# Tuning an antibody Fv against a Streptomyces recombinase family protein

The starting design is an antibody Fv that sits across helices and a strand of its target, a recombinase family protein from the Streptomyces violaceusniger group.

Starting design: VH: EVQLQQSGPELVKPGASVKMSCKASGYIFVVHQMHWVKQKPGQGLEWIGYIYAFLGKIKYNEKFKGKATLTSDKSSSTAYMELSSLTSEDSAVYYCARDNNFEYWGQGTLVTVSA VL: DIVMTQSPATLSVTPGDRVSLSCRASQSIVDNLHWYRQKSHESPRLLIKYADRLSSGIPSRFSGSGSGSDFTLSINSVEPEDVGVYYCQNSLYNSITFGSGTKLEIK

Target: MTDDAPAFVFIYDREFADDAESSESRISACREYARLMGWEVAGQWVEPQGSGNRLNWRGMAAAMAHQGNGRKAICLVSGWDRISIDPQEWVALRRLVHRAGGMCWSVDTASSVS

This is the structural model for those sequences.
């Protein structure tokens, strides 16, 4: 079994003031990654710079819960730091995706966690 | 099924260079990282670096900059590592492993540096 | 560099014992911590990824816990095939560091 099985992808990004790459660049990388894997992209959700309320994360999780029968649902990020570097927040955010039937995948690490 | 097949053992002289390979199969090579790890006999694991074609990234452990050179060939799904200016300290088994949680490992390439 | 400190260096046990192996990071790595077992003359094998996720094909007697900087690998009933060296590994920011290992032996 290969890691490149068909999936439905929900791209998430979070902007920081001192990012080396633009949000557009990170999202473009996620879209190209999905294309190479043969994954269909459902949309993108971006937390703007300075946002702490995670409205886009919650919106993405809601979209995951409503969209997919029959395919693996993936929250795709350019790197894990786009989600969180705080362990408690990380667990809480991952739990939301898990309850929506999805898992998280990082382009930078080429790996997944549910 | 994912497999990482490494090139055979090398017996080399001090001062020489050696280039070893890691051929990948069972997955889309370009969208995964390939890492290299050194293990001297009876010792622990030491990370050398990785190459990641999708992002055009190569990253080295500072200890191995100037010693190891990582390249890859997308058309053959093969990663390469060259070790230069060999000394007895370079005698070890060298592993390739996929992605930063090393989910799959090659069988190792033994390098012996001997006068 | 993030330093990974494993303890104990060697652990001698009787089959059926419950054991815990410790791994500490010099700073928070969130859950970017992975565990491996290396049997004699073999490549390492991933046991646990992201602190507490059991890798495919690994027996359920293995479990991982912890987050931040303190992590534990547990084996709830050691079997003779579990002999080997266990390594923890940090992957934060794709900058890889390994612990020095814990050797598990049968008495």
């Amino acid at each position: 079994m290969t890691d490149d099985a068909p999936a439905f992808v929900f791209i998430y990004d979070r902007e920081f003031a001192d990012d080396a790459e633009s949000s557009e660049s990170r999202i473009s990388a996620c879209r190209e990654y999905a294309r190479l894997m043969g994954w269909e992209v459902a949309g993108q959700w971006v937390e703007p710079q300075g946002s702490g309320n995670r409205l886009n994360w919650r919106g993405m999780a809601a979209a995951m819960a409503h969209q997919g029968n029959g395919r693996k649902a993936i929250c795709l990020v350019s790197g894990w730091d786009r989600i969180s570097i705080d362990p408690q927040e990380w667990v809480a955010l991952r739990r939301l995706v898990h309850r929506a039937g999805g898992m998280c995948w990082s382009v930078d690490t080429a790996s997944s966690v549910s | 099924e994912v497999q990482l097949q490494q090139s055979g053992p090398e017996l080399v002289k001090p001062g020489a260079s050696v280039k070893m390979s890691c051929k990948a199969s069972g997955y889309i090579f370009v969208v995964h990282q390939m890492h290299w790890v050194k293990q001297k006999p009876g010792q622990g694991l030491e990370w050398i670096g990785y190459i990641y074609a999708f992002l055009g990234k190569i990253k080295y452990n500072e200890k191995f900059k100037g010693k190891a050179t990582l390249t890859s060939d997308k058309s053959s799904s093969t990663a390469y590592m060259e070790l230069s200016s060999l000394t007895s300290e370079d005698s070890a088994v060298y592993y390739c492993a996929r992605d930063n949680n090393f989910e799959y490992w090659g069988q190792g390439t033994l390098v012996t540096v001997s006068a | 560099d993030i330093v990974m400190t494993q303890s104990p260096a060697t652990l001698s046990v009787t089959p059926g014992d419950r054991v815990s192996l410790s791994c500490r990071a010099s700073q928070s790595i969130v859950d970017n911590l992975h565990w491996y077992r290396q049997k004699s003359h073999e490549s390492p094998r991933l046991l646990i990824k992201y602190a507490d996720r059991l890798s495919s094909g690994i027996p359920s007697r293995f479990s991982g816990s912890g987050s931040g900087s303190d992590f534990t690998l547990s084996i709830n009933s050691v079997e003779p095939e579990d002999v080997g060296v266990y390594y923890c590994q940090n992957s934060l920011y794709n900058s890889i560091t390994f612990g020095s290992g814990t050797k598990l032996e049968i008495k």

Numbering is sequential along each chain. Binder residues carry VH or VL, and residues without a prefix belong to the target.

VH covers a hydrophobic patch of Y33, L36 and M37 and follows the stretch from V107 to A110. VL meets W80, W90, R94 and V113. Nothing here is measured: the structures are modelled, and each outcome is inferred from how a structure predictor rates the interface.

## 1. VH F54K, VH K57Y, VL D31M

What happens on replacing VH F54, which lies against E32, Y33, L36 and V107, along with VH K57 and VL D31, which pair with D108 and R94 respectively?

Binding is predicted to weaken greatly, and the Fv docks differently. VH K54 only grazes L36, VH Y57 meets A5 and P6, and both salt bridges disappear. Any of these losses could matter.

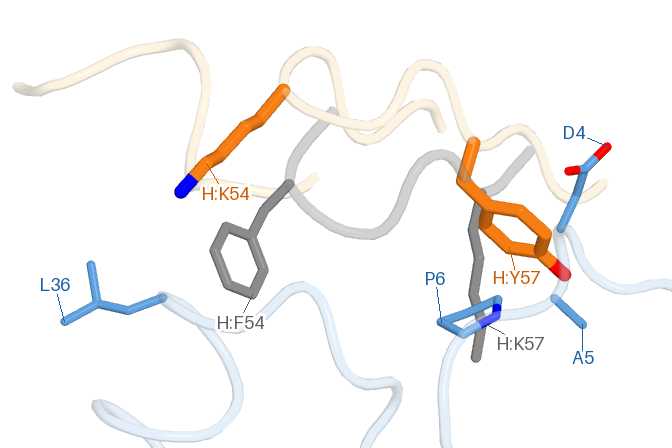
VH F54K and VH K57Y near D4, A5, P6 and L36, overlaid in the variant's pose, with old side chains gray, new ones orange and target residues blue. The close-ups each come from a single predicted structure, whose polar contacts are dashed; a bond that most other predictions lack is treated as absent in the text.

## 2. VH V30I, VH Y52D, VH F54L

VH Y52 hydrogen-bonds to the V107 backbone and rests on V107, D108 and A110, while VH V30 brushes L36. How does swapping both, plus VH F54, fare?

The variant comes out far behind in the prediction, with no reliable placement. Removing both rings probably costs packing, and D108 may repel the new aspartate.

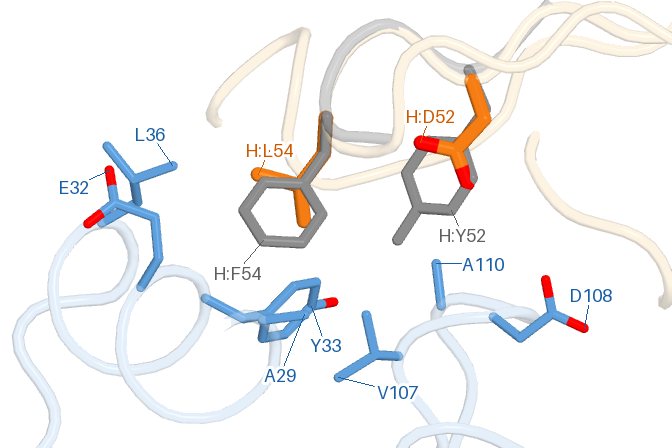
VH F54L and VH Y52D on the lead's pose, near Y33, L36, V107 and D108.

## 3. VH Q33N, VH F54R, VL V30Y

VH Q33 bonds to the D108 backbone, and VL V30 touches I85, P87 and W90. What if the first shortens, the second grows and VH F54 takes a charge?

The predicted harm is large, and the pose is too uncertain to read. Arginine plausibly suits the hydrophobic patch poorly, though the other swaps may contribute.

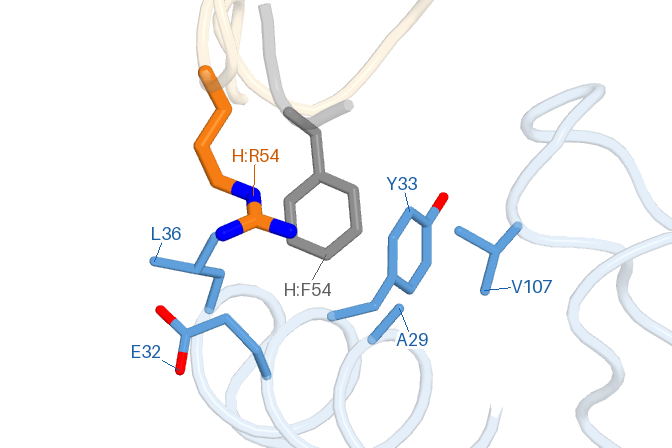
VH F54R on the lead's pose, near E32, Y33, L36 and V107.

## 4. VH G26P, VL S28F

At the rim, VH G26 skims T2 and VL S28 skims P87. What do proline and phenylalanine do here?

They are predicted to weaken binding. VL F28 settles on P87 and VH L55 on D108, so the contacts do not explain the decline. Proline might strain its loop.

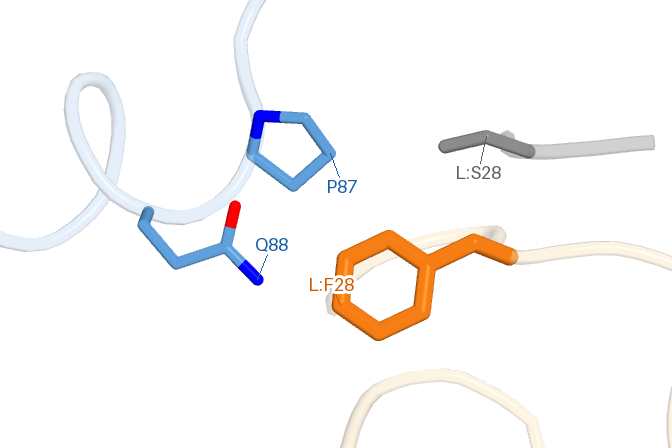
VL S28F beside P87 and Q88.

## 5. VH I28G, VH N100S, VL D52N

VH I28 leans on M37, VH N100 leans on T109, and VL D52 just reaches R94. What comes of trimming the first two and neutralizing the third?

Predicted binding drops sharply. VH G28 loses M37, VH S100 keeps only faint contacts, and VL D31 loses its hydrogen bond to W90. Thinner packing is a likely cause.

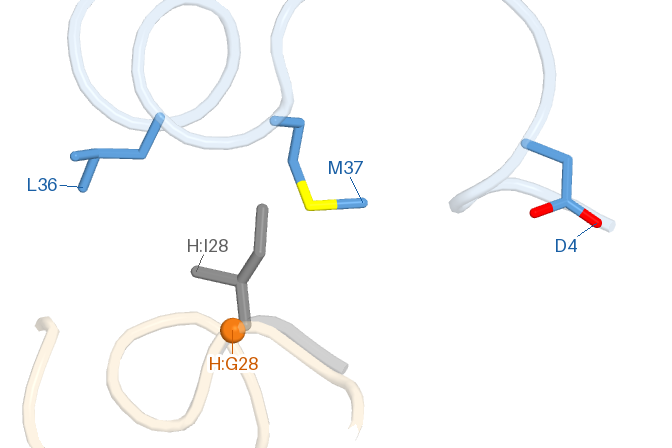
VH I28G near D4, L36 and M37.

## 6. VH H32P, VH L55I, VL Y50F

VL Y50 hydrogen-bonds to W80 and S111, while VH H32 lightly touches D3, M37 and A110, and VH L55 grazes V107 and D108. How does changing all three play out?

The prediction puts this variant far behind and finds no dependable pose. The missing hydroxyl could be responsible, as could a loop distorted by proline.

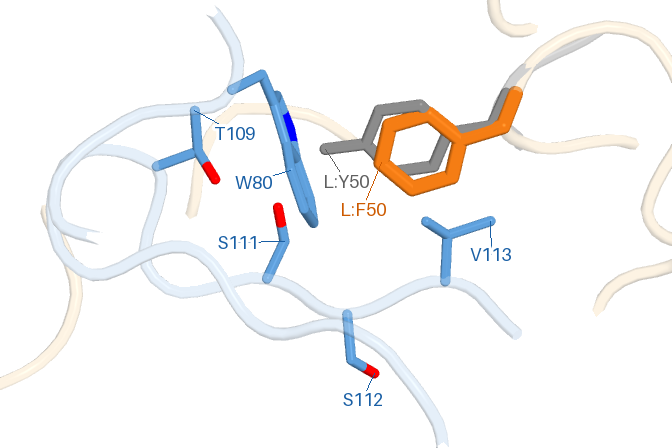
VL Y50F on the lead's pose, near W80, S111 and V113.

## 7. VH G26L, VH N101Y, VL Y50L

What if VL Y50 gives up its ring, while VH G26 near T2 and VH N101 near S111 both grow?

The set is predicted to be harmful. VL L50 keeps V113 but loses W80 and S111, and VH packing on M37, T109 and A110 thins. The enlarged VH residues make only glancing contacts, probably too little to compensate.

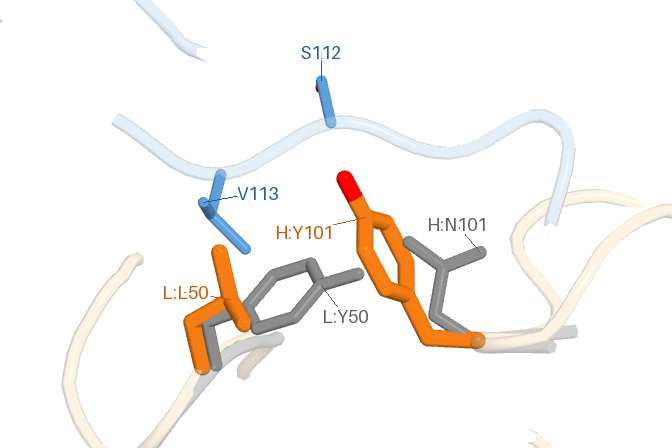
VL Y50L and VH N101Y near S112 and V113, overlaid in the variant's pose.

## 8. VH Y52W, VH L55N, VL N94L

All three original residues border D108, and VL N94 hydrogen-bonds to it. What follows from rebuilding this corner?

Much weaker binding is predicted, without a trustworthy pose. Tryptophan and leucine may be unable to reproduce the hydrogen bonds to V107 and D108.

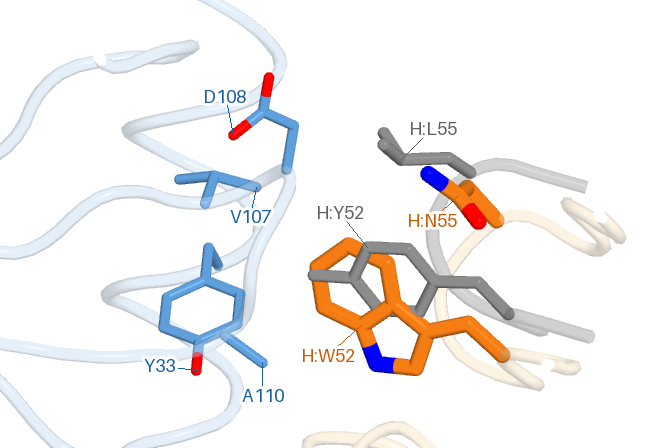
VH Y52W and VH L55N near Y33, V107, D108 and A110.

## 9. VH Y52R, VH Y104R, VL Y50N

Can polar side chains stand in for VH Y52 on V107, VL Y50 on W80, and VH Y104 at the edge of D3?

Together they fall far behind in the prediction. VH R52 still bonds to the V107 backbone but loses the packing, and VL N50 merely brushes S112 and V113. Hydrogen bonds to Y33 and D108 also go. The rings' broad surfaces appear to matter.

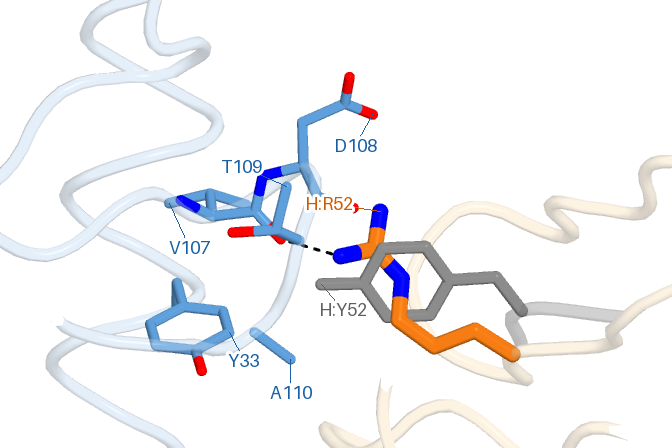
VH Y52R near Y33 and V107 through A110.

## 10. VH V31I, VH Y52R, VH D99L

VH V31 nestles against Y33, L36 and M37, and both VH Y52 and VH D99 touch A110. How does arginine do in this company?

The combination is predicted to be very harmful, and no clear pose emerges. Losing VH Y52 is again a suspect, although its effect is not isolated.

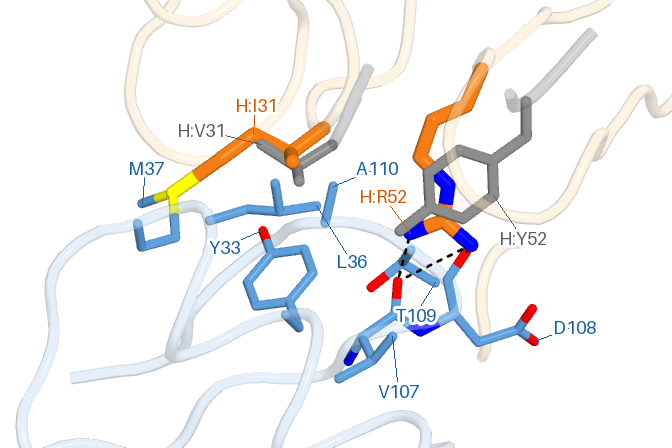
VH V31I and VH Y52R near Y33, L36, M37 and V107.

## 11. VH G26S, VH V31S

What does serine do in place of VH G26, beside T2, and VH V31, on the hydrophobic patch?

Both swaps together are predicted to be harmless but bring no gain, so the starting design remains the current lead. VH S31 releases L36 and M37 yet keeps its packing and backbone hydrogen bond with Y33, which may be the part that counts.

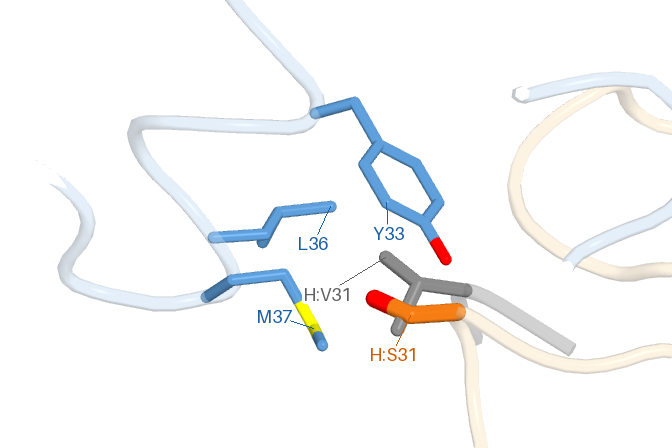
VH V31S beside Y33, L36 and M37.

## 12. VH N100Q, VL N32F

VH N100 rests on T109, and VL N32 hardly reaches W80. What happens when both get larger?

The pair is predicted to strengthen binding, and this variant becomes the current lead. VH Q100 keeps T109, while VL F32 lies against W80 and W90. VH L55 gains packing on D108 and VL Y93 on I85, though VL N94 loses a hydrogen bond to D108. Covering the tryptophans with an aromatic ring is a plausible source of the gain.

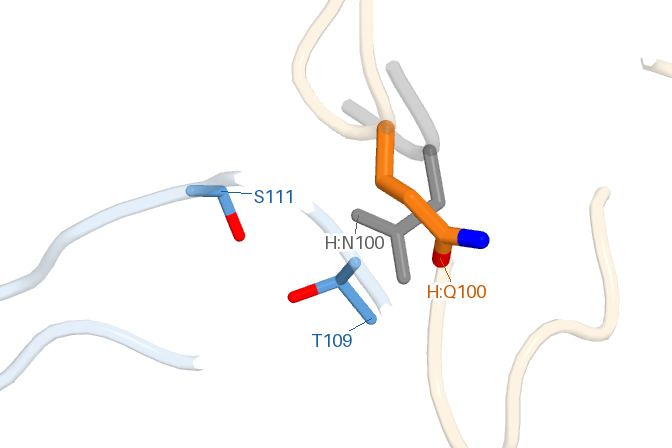
VH N100Q beside T109 and S111.

## 13. VH L55F, VH Q100Y, VL R53K

In the current lead, VH L55 touches D108, VH Q100 touches T109, and VL R53 bonds to the S114 backbone near R94. How do two rings and a lysine compare?

They come out behind in the prediction. VH F55 adds packing on A29 and V107, and VH Y100 retains T109. VL K53 loses the hydrogen bond while staying positive beside R94, which may outweigh the added packing.

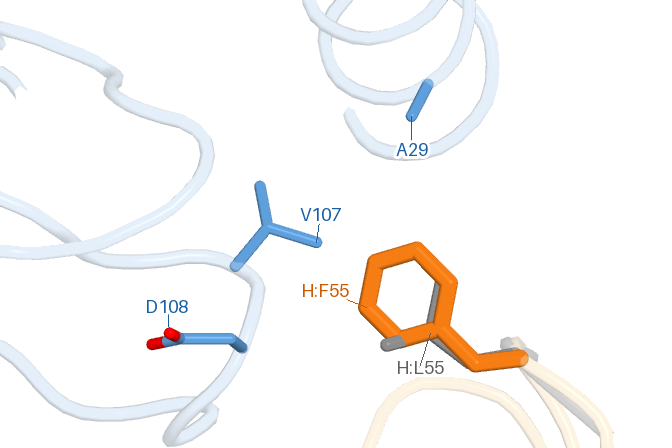
VH L55F near A29, V107 and D108.

## 14. VH H32R, VH G56D

VH H32 now hydrogen-bonds to D4, while VH G56 has no lasting contact. What does charging both positions do?

Predicted binding is about unchanged, and the current lead stays. VH R32 forms a salt bridge with D3 and lies on W105, perhaps an even trade for the D4 bond. VH D56 does not engage the target.

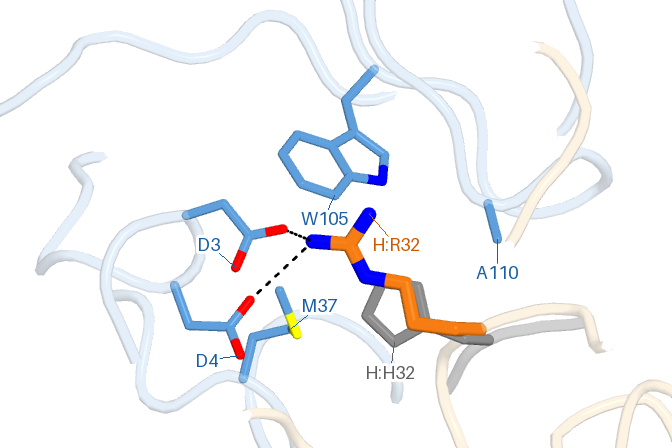
VH H32R near D3, D4 and W105.

## 15. VH H32R, VL R53Q, VL L92Y

What if the swap at VH H32, the partner of D4, comes with changes to VL R53, close to R94, and VL L92, which has no steady contact?

This set is predicted to be helpful, and all three swaps carry forward. VH R32 again meets D3 and W105. VL Q53 keeps the S114 backbone bond and adds packing there, while VL Y92 remains unengaged. VL Y93 gains D81, and VL V30 lets go of W90. Since VH H32R brought no gain in the previous pairing, relief of repulsion from R94 is a reasonable explanation.

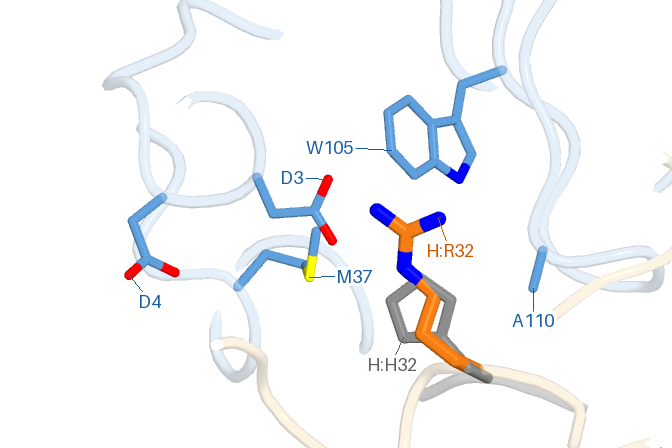
VH H32R among D3, D4, M37, W105 and A110.

## 16. VH F102A, VL Y50W, VL N94G

VL Y50 now bonds to S111 and touches V113, VL N94 skims T109, and VH F102 makes no stable contact. What results from enlarging the first and shrinking the others?

The variant comes out ahead in the prediction and becomes the current lead. VL W50 spans W80 and V113 and hydrogen-bonds to the S112 backbone, although VL Q53 loses its packing on S114. Tryptophan seems to fit by combining a broad ring with a hydrogen-bond donor. VH A102 and VL G94 have no steady contacts but could act indirectly.

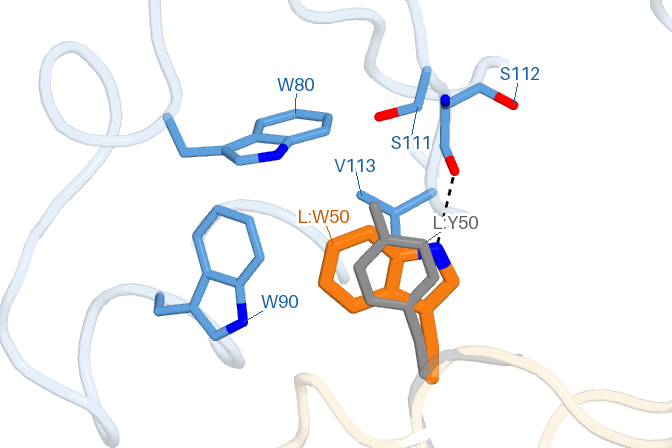
VL Y50W near W80, W90, S111, S112 and V113.

## 17. VH I28L, VH Y52W, VH Y104F

How do chemically similar replacements fare for VH I28 on M37, VH Y52 on V107, and VH Y104 near D3?

They are predicted to weaken binding severely. VH W52 keeps the packing and adds Y33 but lacks the V107 backbone bond. VH L28 shifts to L36, VH F104 leaves D3, and VH L55 and VH D99 lose their packing. Taken with variant 9, this suggests that VH position 52 needs both a ring and that hydrogen bond.

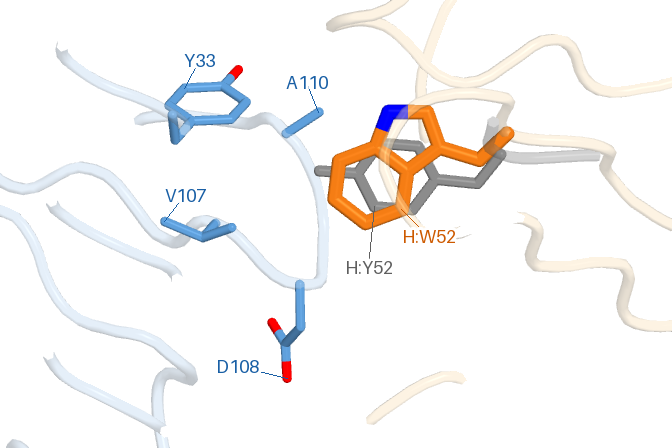
VH Y52W near Y33, V107, D108 and A110.

## What this target wants from a binder

Variant 16 is the best overall, far ahead of the start in the prediction. It carries VH H32R, VH N100Q, VH F102A, VL N32F, VL Y50W, VL R53Q, VL L92Y and VL N94G.

Final design: VH: EVQLQQSGPELVKPGASVKMSCKASGYIFVVRQMHWVKQKPGQGLEWIGYIYAFLGKIKYNEKFKGKATLTSDKSSSTAYMELSSLTSEDSAVYYCARDQNAEYWGQGTLVTVSA VL: DIVMTQSPATLSVTPGDRVSLSCRASQSIVDFLHWYRQKSHESPRLLIKWADQLSSGIPSRFSGSGSGSDFTLSINSVEPEDVGVYYCQNSYYGSITFGSGTKLEIK

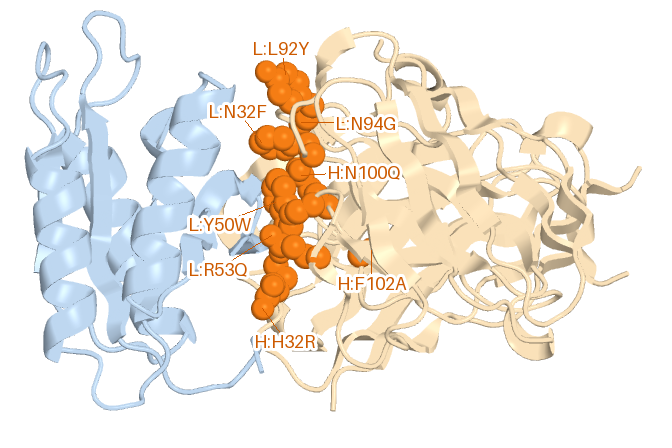
The final complex, with the target pale blue, the binder pale orange and side chains that differ from the start as orange spheres.

Swaps always came in groups, so preferences at single positions are inferences. On VH, the predictions favor VH Y52 for packing and hydrogen bonding at V107, with hydrophobic VH F54 and VH I28 on the helical patch. VH Q33 holds the D108 backbone, VH Q100 covers T109, and VH R32 and VH R98 pair with D3. VH position 31 tolerates serine.

On VL, they favor aromatic VL F32 against W80 and W90, a ring that can donate a hydrogen bond at VL position 50, and acidic VL D31 with neutral VL Q53 near R94. They argue against replacing VH Y52 or VH F54, stripping the side chain from VH I28, putting proline in the first VH binding loop, or keeping a positive charge beside R94.